A binder at this site had to reconcile two kinds of chemistry: exposed acidic and basic side chains, which are costly to bury without partners, and a loop of small nonpolar residues and open backbone lying among them. The target was a P-loop NTPase from a Rhodothermales bacterium, possibly one domain of the full protein, and the binder was a nanobody. Every structure and binding effect here came from a prediction model, so each is a plausible estimate rather than a measurement.

Target sequence: MFDVDPHDAGVVTVVSGKGGVGKSVVAVNLAVSLAREGRRIALIDADAGQGSCAYLLGHGSDVRLVSPDPSLDAGEALDFLESSLIQLRDWADLVLIDAPAGIGTLVRWALDRSDSGLLVLVDEPTAVADAYALVKMTWRLDPAFPFAGVVNMADSAVEAADVVERFSSLTSHFLDRKILYAGWVPFSDAMRQSVRRQVPAAATDRAMSRVFGDLAGRVRCGVFPTLAPLAMN

Starting nanobody: QVQLQESGGGLVQAGGSLRLSCAASGNISSFKFVGWYRQAPGKEREFVAGITRYYTDEADSVKGRFTISRDNAKNTVYLQMNSLKPEDTAVYYCAARERGEDYWYWGQGTQVTVSS

Folding the sequences together gives this model.
């Protein structure tokens, strides 16, 4: 069974194999949706240097955002992120980490500190290949580390489920393990407008609020048990 | 220095069951990962099942037959092996890794032999 401490929040890292898949937009909107359910949500922007999560969140959010100062070097940024995570786990119900794309030092740090990973996928061969490399790297150190796939910019639920199924077939064949399915995010003008307006679509658009509400529910209750205790002892 | 000790191995007929135990000298719940690996003669060591803070997983090759669990009060991780097959014959190792470390702690292994 798992040891659950109410002062030691679960940590979920949002990851992708390559840039340009909408990872930070997904992370921000998921955080907003969870916070609107009345939870204390911390979001760590480990994909720093551009302040992407602050820009996407805008003003008026209940999400507690932490970003390292862009002037910090890599070691200083890592020290800041580590210190911030310790403090945020004491306060939050859940901590989300928006990790950099790829397999560098910061994404490895984020995954090592996380209970689970939310893998943002698109149906594109190079994105799939890079996501596979990320999962393989992680499972070398943590073979039972749970990943769940969110397919971004999907045309349908059927397409999204097929993307994850094909990815899991690949990992099952070569790595003897599968990822879970968390859901999908459609391509949407509301999402594009939300970036331009700096107001998350999950807070302002009915369709996107439902999309991220469903994803939040799966993260909270079913896909990752970070917010729900498993039978312990 | 953390030590892991396996027990519960032995000889069993195909279709039978065994429960392996991995007792830790340190606090087993503090590890990022605790799990079971196995190595058959002439083969590489392979992942069998693992447990993290909130999640368990078993290799696809044993899923539905093997189940990992943890008892924090006894500082022990278990591998329940059901519907055993001769192909499951191997030395079974407990392994653990701490957060932030590349180093693994390994037990000495316990032999499981499944006869037909």
């Amino acid at each position: 069974m798992f040891d659950v401490d109410p002062h030691d929040a679960g940590v979920v890292t949002v990851v992708s194999g390559k840039g340009g898949v909408g990872k930070s937009v997904v992370a921000v909107n998921l955080a907003v949706s969870l916070a609107r359910e009345g939870r204390r949500i911390a979001l760590i922007d480990a994909d720093a240097g551009q302040g992407s999560c602050a820009y996407l969140l805008g003003h008026g959010s209940d999400v507690r955002l932490v970003s390292p100062d862009p002037s910090l070097d890599a070691g200083e940024a890592l020290d800041f992120l580590e210190s911030s995570l310790i403090q945020l786990r004491d306060w939050a119900d859940l901590v989300l980490i928006d990790a950099p794309a790829g397999i560098g030092t910061l994404v490895r740090w984020a995954l090592d500190r996380s209970d689970s990973g939310l893998l943002v996928l698109v149906d594109e061969p190079t994105a799939v290949a890079d996501a596979y490399a990320l999962v393989k790297m992680t499972w070398r150190l943590d073979p039972a580390f749970p990943f769940a796939g969110v397919v971004n910019m999907a045309d349908s639920a059927v397409e999204a489920a097929d993307v994850v199924e094909r990815f899991s077939s690949l990992t099952s064949h070569f790595l003897d393990r599968k990822i879970l399915y968390a859901g999908w995010v459609p391509f949407s003008d509301a999402m594009r407008q939300s970036v331009r307006r700096q107001v998350p679509a999950a807070a302002t658009d009915r369709a996107m609020s439902r999309v991220f509400g469903d994803l939040a529910g799966r993260v909270r209750c079913g896909v990752f048990p970070t917010l729900a205790p498993l039978a312990m002892n | 220095q953390v030590q892991l000790q396996e027990s519960g191995g032995g000889l069993v007929q195909a279709g039978g069951s065994l429960r392996l135990s991995c007792a830790a000298s340190g606090n087993i719940s503090s590890f990022k990962f605790v799990g079971w690996y196995r190595q058959a003669p002439g083969k590489e060591r392979e992942f069998v099942a693992g447990i993290t803070r909130y999640y368990t997983d078993e290799a696809d090759s044993v899923k539905g037959r093997f189940t990992i669990s943890r008892d924090n009060a006894k500082n022990t991780v278990y591998l329940q092996m059901n519907s055993l097959k001769p192909e499951d014959t191997a030395v079974y190792y407990c392994a653990a890794r701490e957060r932030g470390e590349d180093y693994w702690y390994w037990g000495q292994g316990t032999q499981v032999t499944v006869s037909s």

Numbering runs sequentially along each chain, without an antibody scheme. At the start, the nanobody's Phe33 and Phe47 rested on the target's Pro143, while its CDR2 reached toward the N-terminus and its CDR3 lay beside Asp112 and Leu141. Each variant was compared with the parent sequence, meaning the best design up to that point.

The first variant, E58Y, changed a CDR2 glutamate that had no stable contact with the target. Predicted binding was greatly reduced, and the model could not place the nanobody reliably. The contacts offered no explanation, and the glutamate stayed.

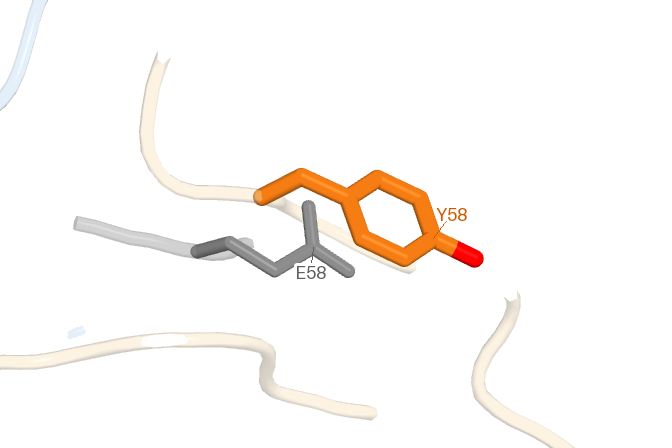
The E58Y site, with the old side chain in gray and the new one in orange; target residues, blue in these close-ups, are too distant to appear here. Each close-up shows one of several predicted models, with close polar atoms joined by dashes; the discussion ignores those that don't recur across predictions.

R97Y replaced a CDR3 arginine that formed salt bridges with the target's Asp112 and Asp142, lay against Leu141 and hydrogen-bonded to its backbone. This variant was far less likely to bind, by the model, and had no dependable docking. Putting a bulky neutral ring between the aspartates, with nothing to make up for the lost charge pairing, was probably the difficulty.

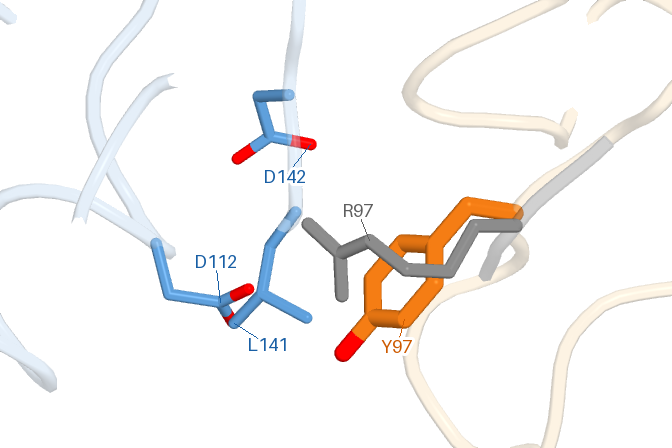
R97Y laid onto the parent's pose, beside the target's Asp112, Leu141 and Asp142.

In CDR2, Y55I exchanged a tyrosine resting on the target's Pro146 for isoleucine. The replacement was predicted to be strongly deleterious, leaving the binding mode uncertain. Aromatic faces sit well against proline rings, and a branched aliphatic side chain may have been a poor substitute.

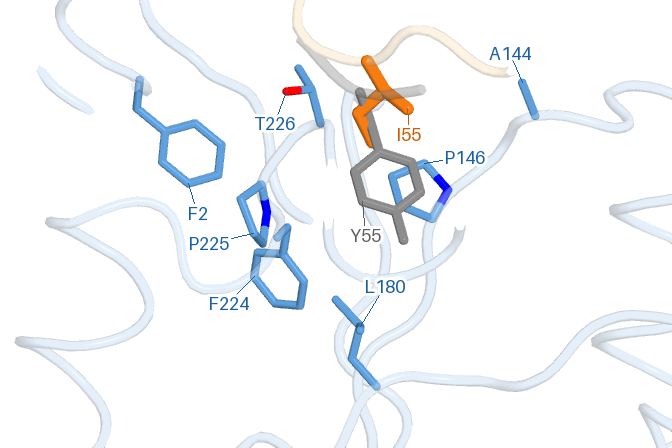
Y55I with the target's Ala144, Pro146 and Phe224 among its neighbours.

A59E lengthened a CDR2 alanine that only grazed the target's Asp176. The modelled interaction got much weaker, and no trustworthy complex emerged. Repulsion was a likely cause, since the nanobody's Asp60 already held one carboxylate close to that aspartate.

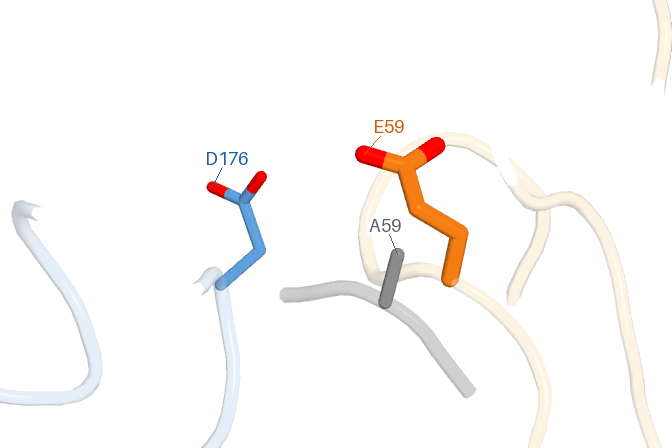
A59E next to the target's Asp176.

Tyr54 of CDR2 leaned on the target's Val4 and Asp115, and Y54D made it an aspartate. Predicted binding fell sharply, with no settled placement of the nanobody. The replacement removed a broad contact surface and brought negative charge toward Asp115, either of which could have hurt.

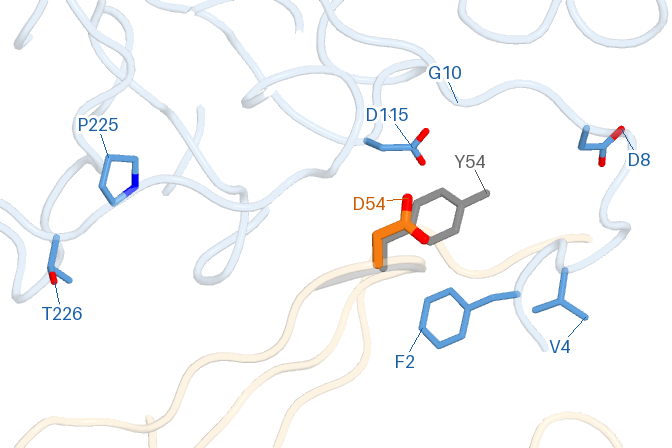
Y54D near the target's Phe2, Val4 and Asp115.

R53H altered the neighbouring arginine, which paired with the target's Asp8 and Asp115 and hydrogen-bonded to the Asp8 backbone, despite lying near the like-charged Arg89. The variant was less likely to bind, by the model, and its docking was unresolved. Histidine is shorter and mostly neutral, so it presumably could not serve those acidic partners.

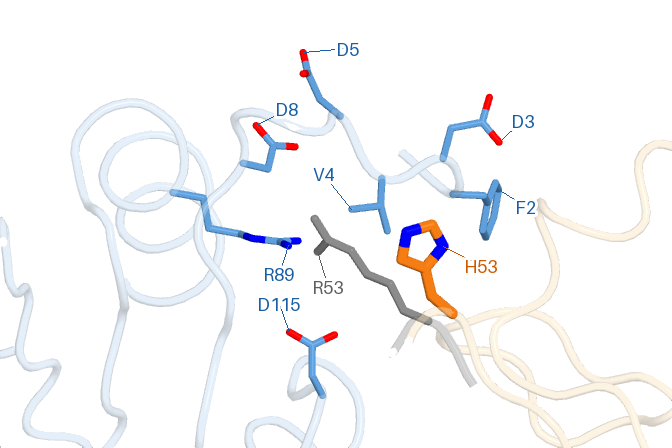
R53H with the target's Asp8, Arg89 and Asp115.

One variant combined Y54R, Y55W, R97K and G100A. In the parent sequence, Tyr54 touched the target's Val4 and Asp115, Tyr55 met Pro146, Arg97 engaged Asp112, Leu141 and Asp142, and the Gly100 backbone hydrogen-bonded to Asp112. Together the replacements were predicted to be highly deleterious. With no reliable structure to inspect, the loss could not be assigned to any one of them.

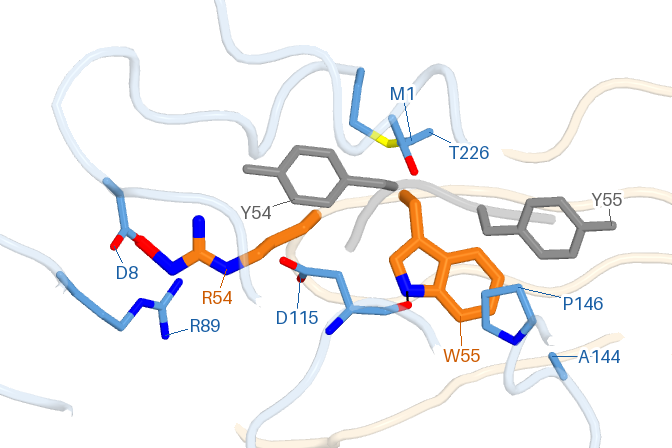
Y54R and Y55W amid the target's Asp8, Arg89, Asp115 and Pro146.

R53Y put a tyrosine in place of the arginine that bridged the target's Asp8 and Asp115. Predicted binding was severely reduced, and the model found no convincing arrangement. A phenol can donate a hydrogen bond, but it probably could not stand in for a positive charge among carboxylates.

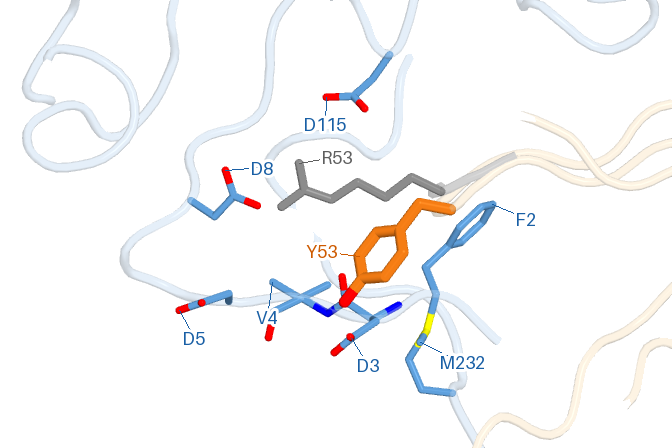
R53Y superposed on the parent's pose, near the target's Asp5, Asp8 and Asp115.

Y54D and E58Y then appeared together with R99I and Y103S. Tyr54 had contacted the target's Val4 and Asp115, while Arg99 of CDR3 lay along Asp112 and Arg113, hydrogen-bonded to the Asp112 backbone and sat near Arg89. Glu58 and Tyr103 had no persistent partners. The modelled interaction got weaker, though less so than with Y54D or E58Y alone.

Asp54 touched Thr226 but sat close to the like-charged Asp115, Ile99 only brushed Asp112 and Arg113, and Tyr58 and Ser103 found no lasting contact. The nanobody's Lys32 gained a hydrogen bond to the Ser114 backbone, but Arg53 lost its salt bridge to Asp8, and Asp60 lost its bond to Ser172 and its backbone pairing with Asp176. These losses plausibly outweighed the gain, although no single replacement could be blamed.

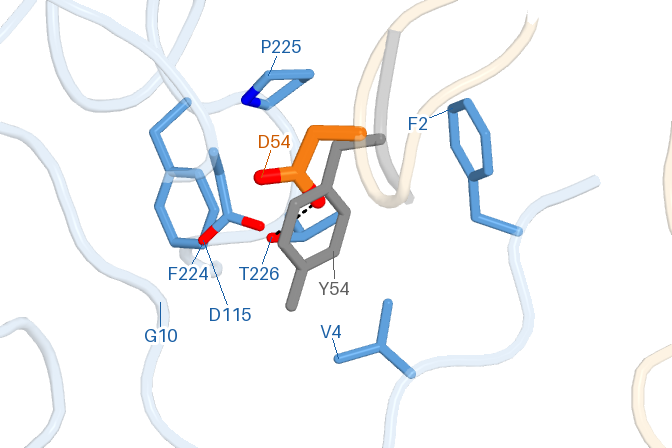
Y54D in the combined variant, with the target's Val4, Asp115 and Thr226.

Y54T swapped the ring lying on the target's Val4 and Asp115 for a small, neutral side chain. By the model, this nanobody was much less likely to bind, and its position was poorly defined. Because threonine fared badly without adding charge, loss of the ring probably mattered for aspartate too.

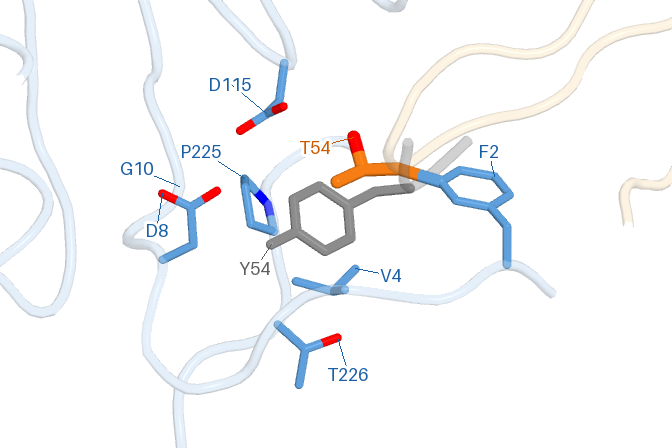
Y54T close to the target's Val4, Asp8 and Asp115.

R53F substituted phenylalanine for the arginine paired with the target's Asp8 and Asp115. It was predicted to be very deleterious and gave no credible complex. Histidine, tyrosine and phenylalanine had all done worse here, suggesting that this acidic patch favored arginine's charge and flexible reach over a ring.

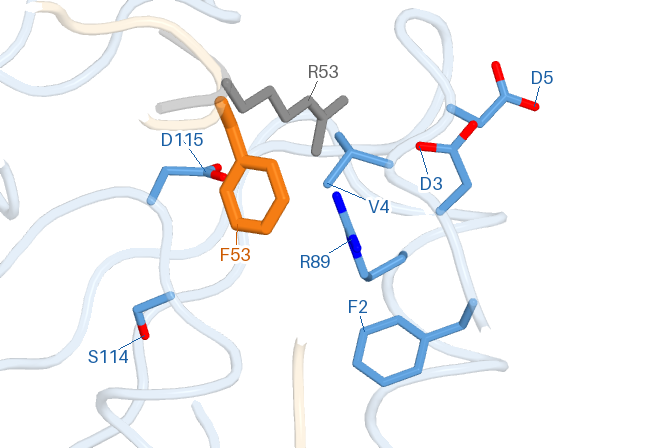
R53F beside the target's Asp5, Arg89, Ser114 and Asp115.

G50A added a methyl group to a CDR2 glycine that scarcely reached the target's Ala144. Predicted binding was reduced. Ala50 did settle against Ala144, and Tyr55 picked up Val223, but Thr52 lost its own contact with Ala144, while Arg53 lost its Asp115 salt bridge and its bond to the Asp8 backbone. Even a methyl seemed enough to push CDR2 out of place, and the starting sequence remained the parent.

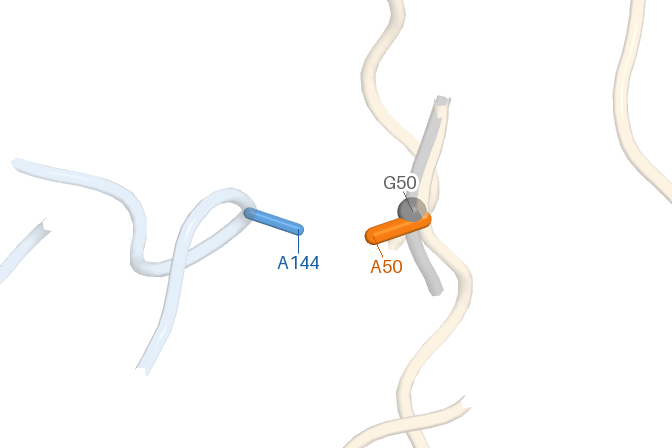
G50A facing the target's Ala144.

At the end of CDR3, W104L shrank a tryptophan that lay against the target's Leu141. Predicted binding was greatly improved, and this variant became the parent sequence. Leu104 made only glancing contact with Leu141. Elsewhere, Arg53 lost its Asp8 salt bridge, Tyr54 left Val4, and Arg97 lost its bond to the Leu141 backbone. These losses did not explain the gain; perhaps the smaller side chain let the nanobody seat more comfortably.

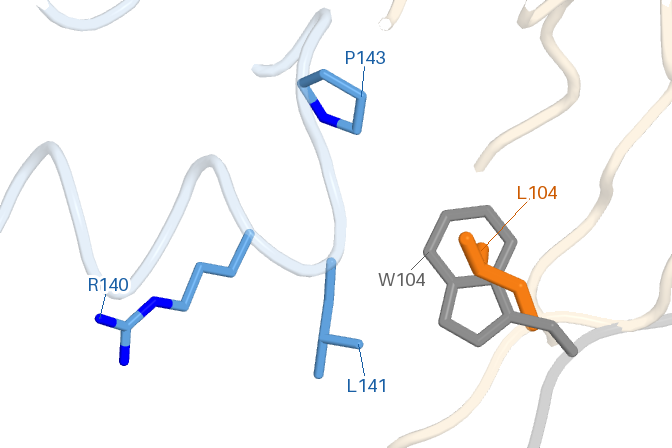
W104L alongside the target's Arg140, Leu141 and Pro143.

V34I, made on the new parent, enlarged a CDR1 valine with no steady target contact. The replacement was predicted to be beneficial and was carried forward. Ile34 also stayed clear of the target, but the nanobody's Asp60 gained a salt bridge with Lys178. This position normally points into the domain's core, so the effect may have come indirectly through internal packing.

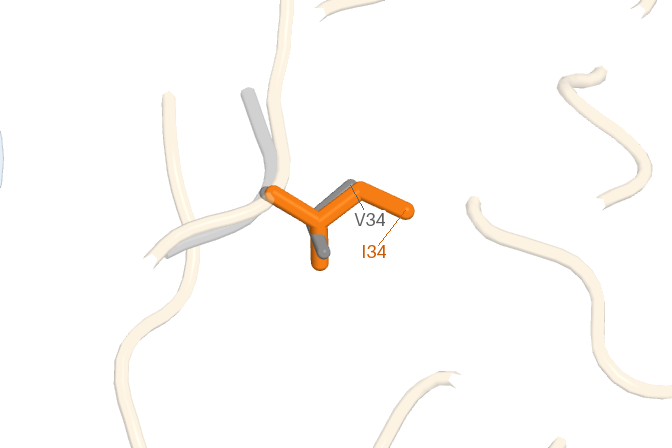
V34I, with no target residue near enough to be drawn.

T52H, T56P, R97T and R99V were then introduced together. In CDR2, Thr52 touched the target's Ala144 and Thr56 touched Phe2. In CDR3, Arg97 paired with Asp112 and Asp142 and leaned on Leu141, while Arg99 lay along Asp112 and Arg113 and bonded to the Asp112 backbone. The modelled interaction got stronger, and all four were kept in the parent sequence.

The nanobody shifted on the target. His52 hydrogen-bonded to Asp142 and the backbones of Ser114 and Asp115, and nestled against Asp115, Asp142, Ala144, Phe145 and Pro146. Pro56 had no stable partner, Thr97 only skimmed Leu141, and Val99 rested on Arg113. Lys32 moved its salt bridge from Asp142 to Asp112 and lost its bond to the Leu111 backbone, Phe33 gained contact with Asp142, and Arg53 traded the Asp8 backbone for that of Asp112.

Histidine's flat ring and polar nitrogens suited this mixed pocket, but its contribution was never isolated. His52 and Lys32 now attended to the aspartates that Arg97 had served, which may explain why that arginine could go here but not in R97Y.

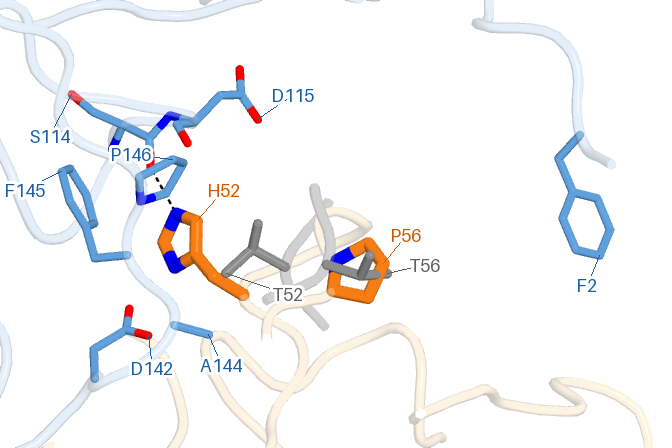
T52H and T56P with the target's Phe2, Ser114, Asp115, Asp142 and Ala144 through Pro146.

G50F placed a phenyl ring on the CDR2 glycine that lightly touched the target's Ala144. This variant was far less likely to bind, by the model, and could not be docked with confidence. As with alanine, the likely trouble was lack of room, and the glycine was retained.

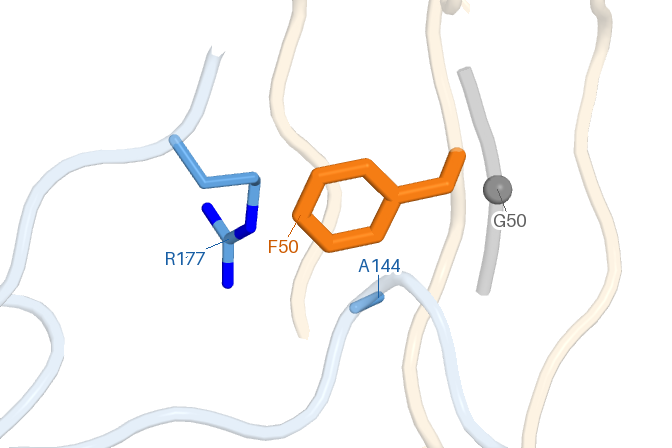
G50F between the target's Ala144 and Arg177.

The best design overall carried V34I, T52H, T56P, R97T, R99V and W104L. Its predicted binding was much improved over the start, and its interface was modelled with confidence.

Final nanobody: QVQLQESGGGLVQAGGSLRLSCAASGNISSFKFIGWYRQAPGKEREFVAGIHRYYPDEADSVKGRFTISRDNAKNTVYLQMNSLKPEDTAVYYCAATEVGEDYLYWGQGTQVTVSS

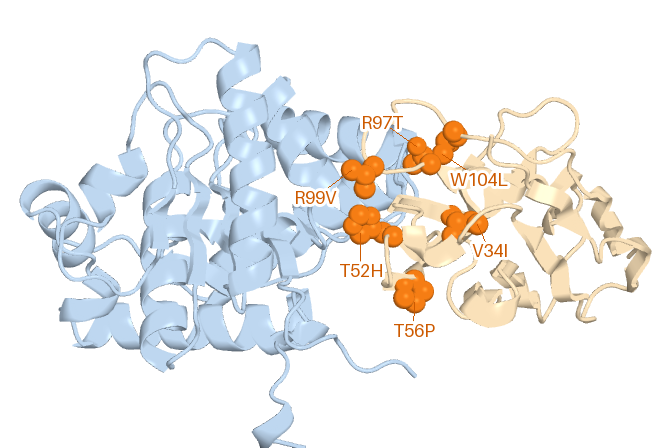
The whole final complex, with the target in pale blue, the nanobody in pale orange and the side chains that differ from the start as orange spheres.

The predictions favored a binder that covered the target's loop from Asp142 to Pro146 with rings while satisfying the polar groups around it. Phe33 and Phe47 supplied aromatic cover for Pro143, and His52 combined packing with hydrogen bonds to Asp142 and the backbone of Ser114 and Asp115. Around Asp112, the favored arrangement had a positive Lys32, an Arg53 bonding to the target's backbone, and a backbone hydrogen bond from Gly100. On the other flank, Asp57 paired with Arg177, Asp60 bonded to Ser172, and both Asp60 and Ser61 bonded to Asp176.

The model also preferred leucine to tryptophan at binder position 104 and isoleucine to valine at 34, and it accepted smaller neutral residues at 97 and 99 as part of a combined change. It disfavored added bulk at 50 and, on the starting sequence, rings at 53, an acid at 59, and loss of Tyr54, Tyr55 or Glu58. Contacts with the target's N-terminus dropped out as predicted binding improved, so the model pointed to a close fit on the central loop and its charged flanks as the thing to preserve.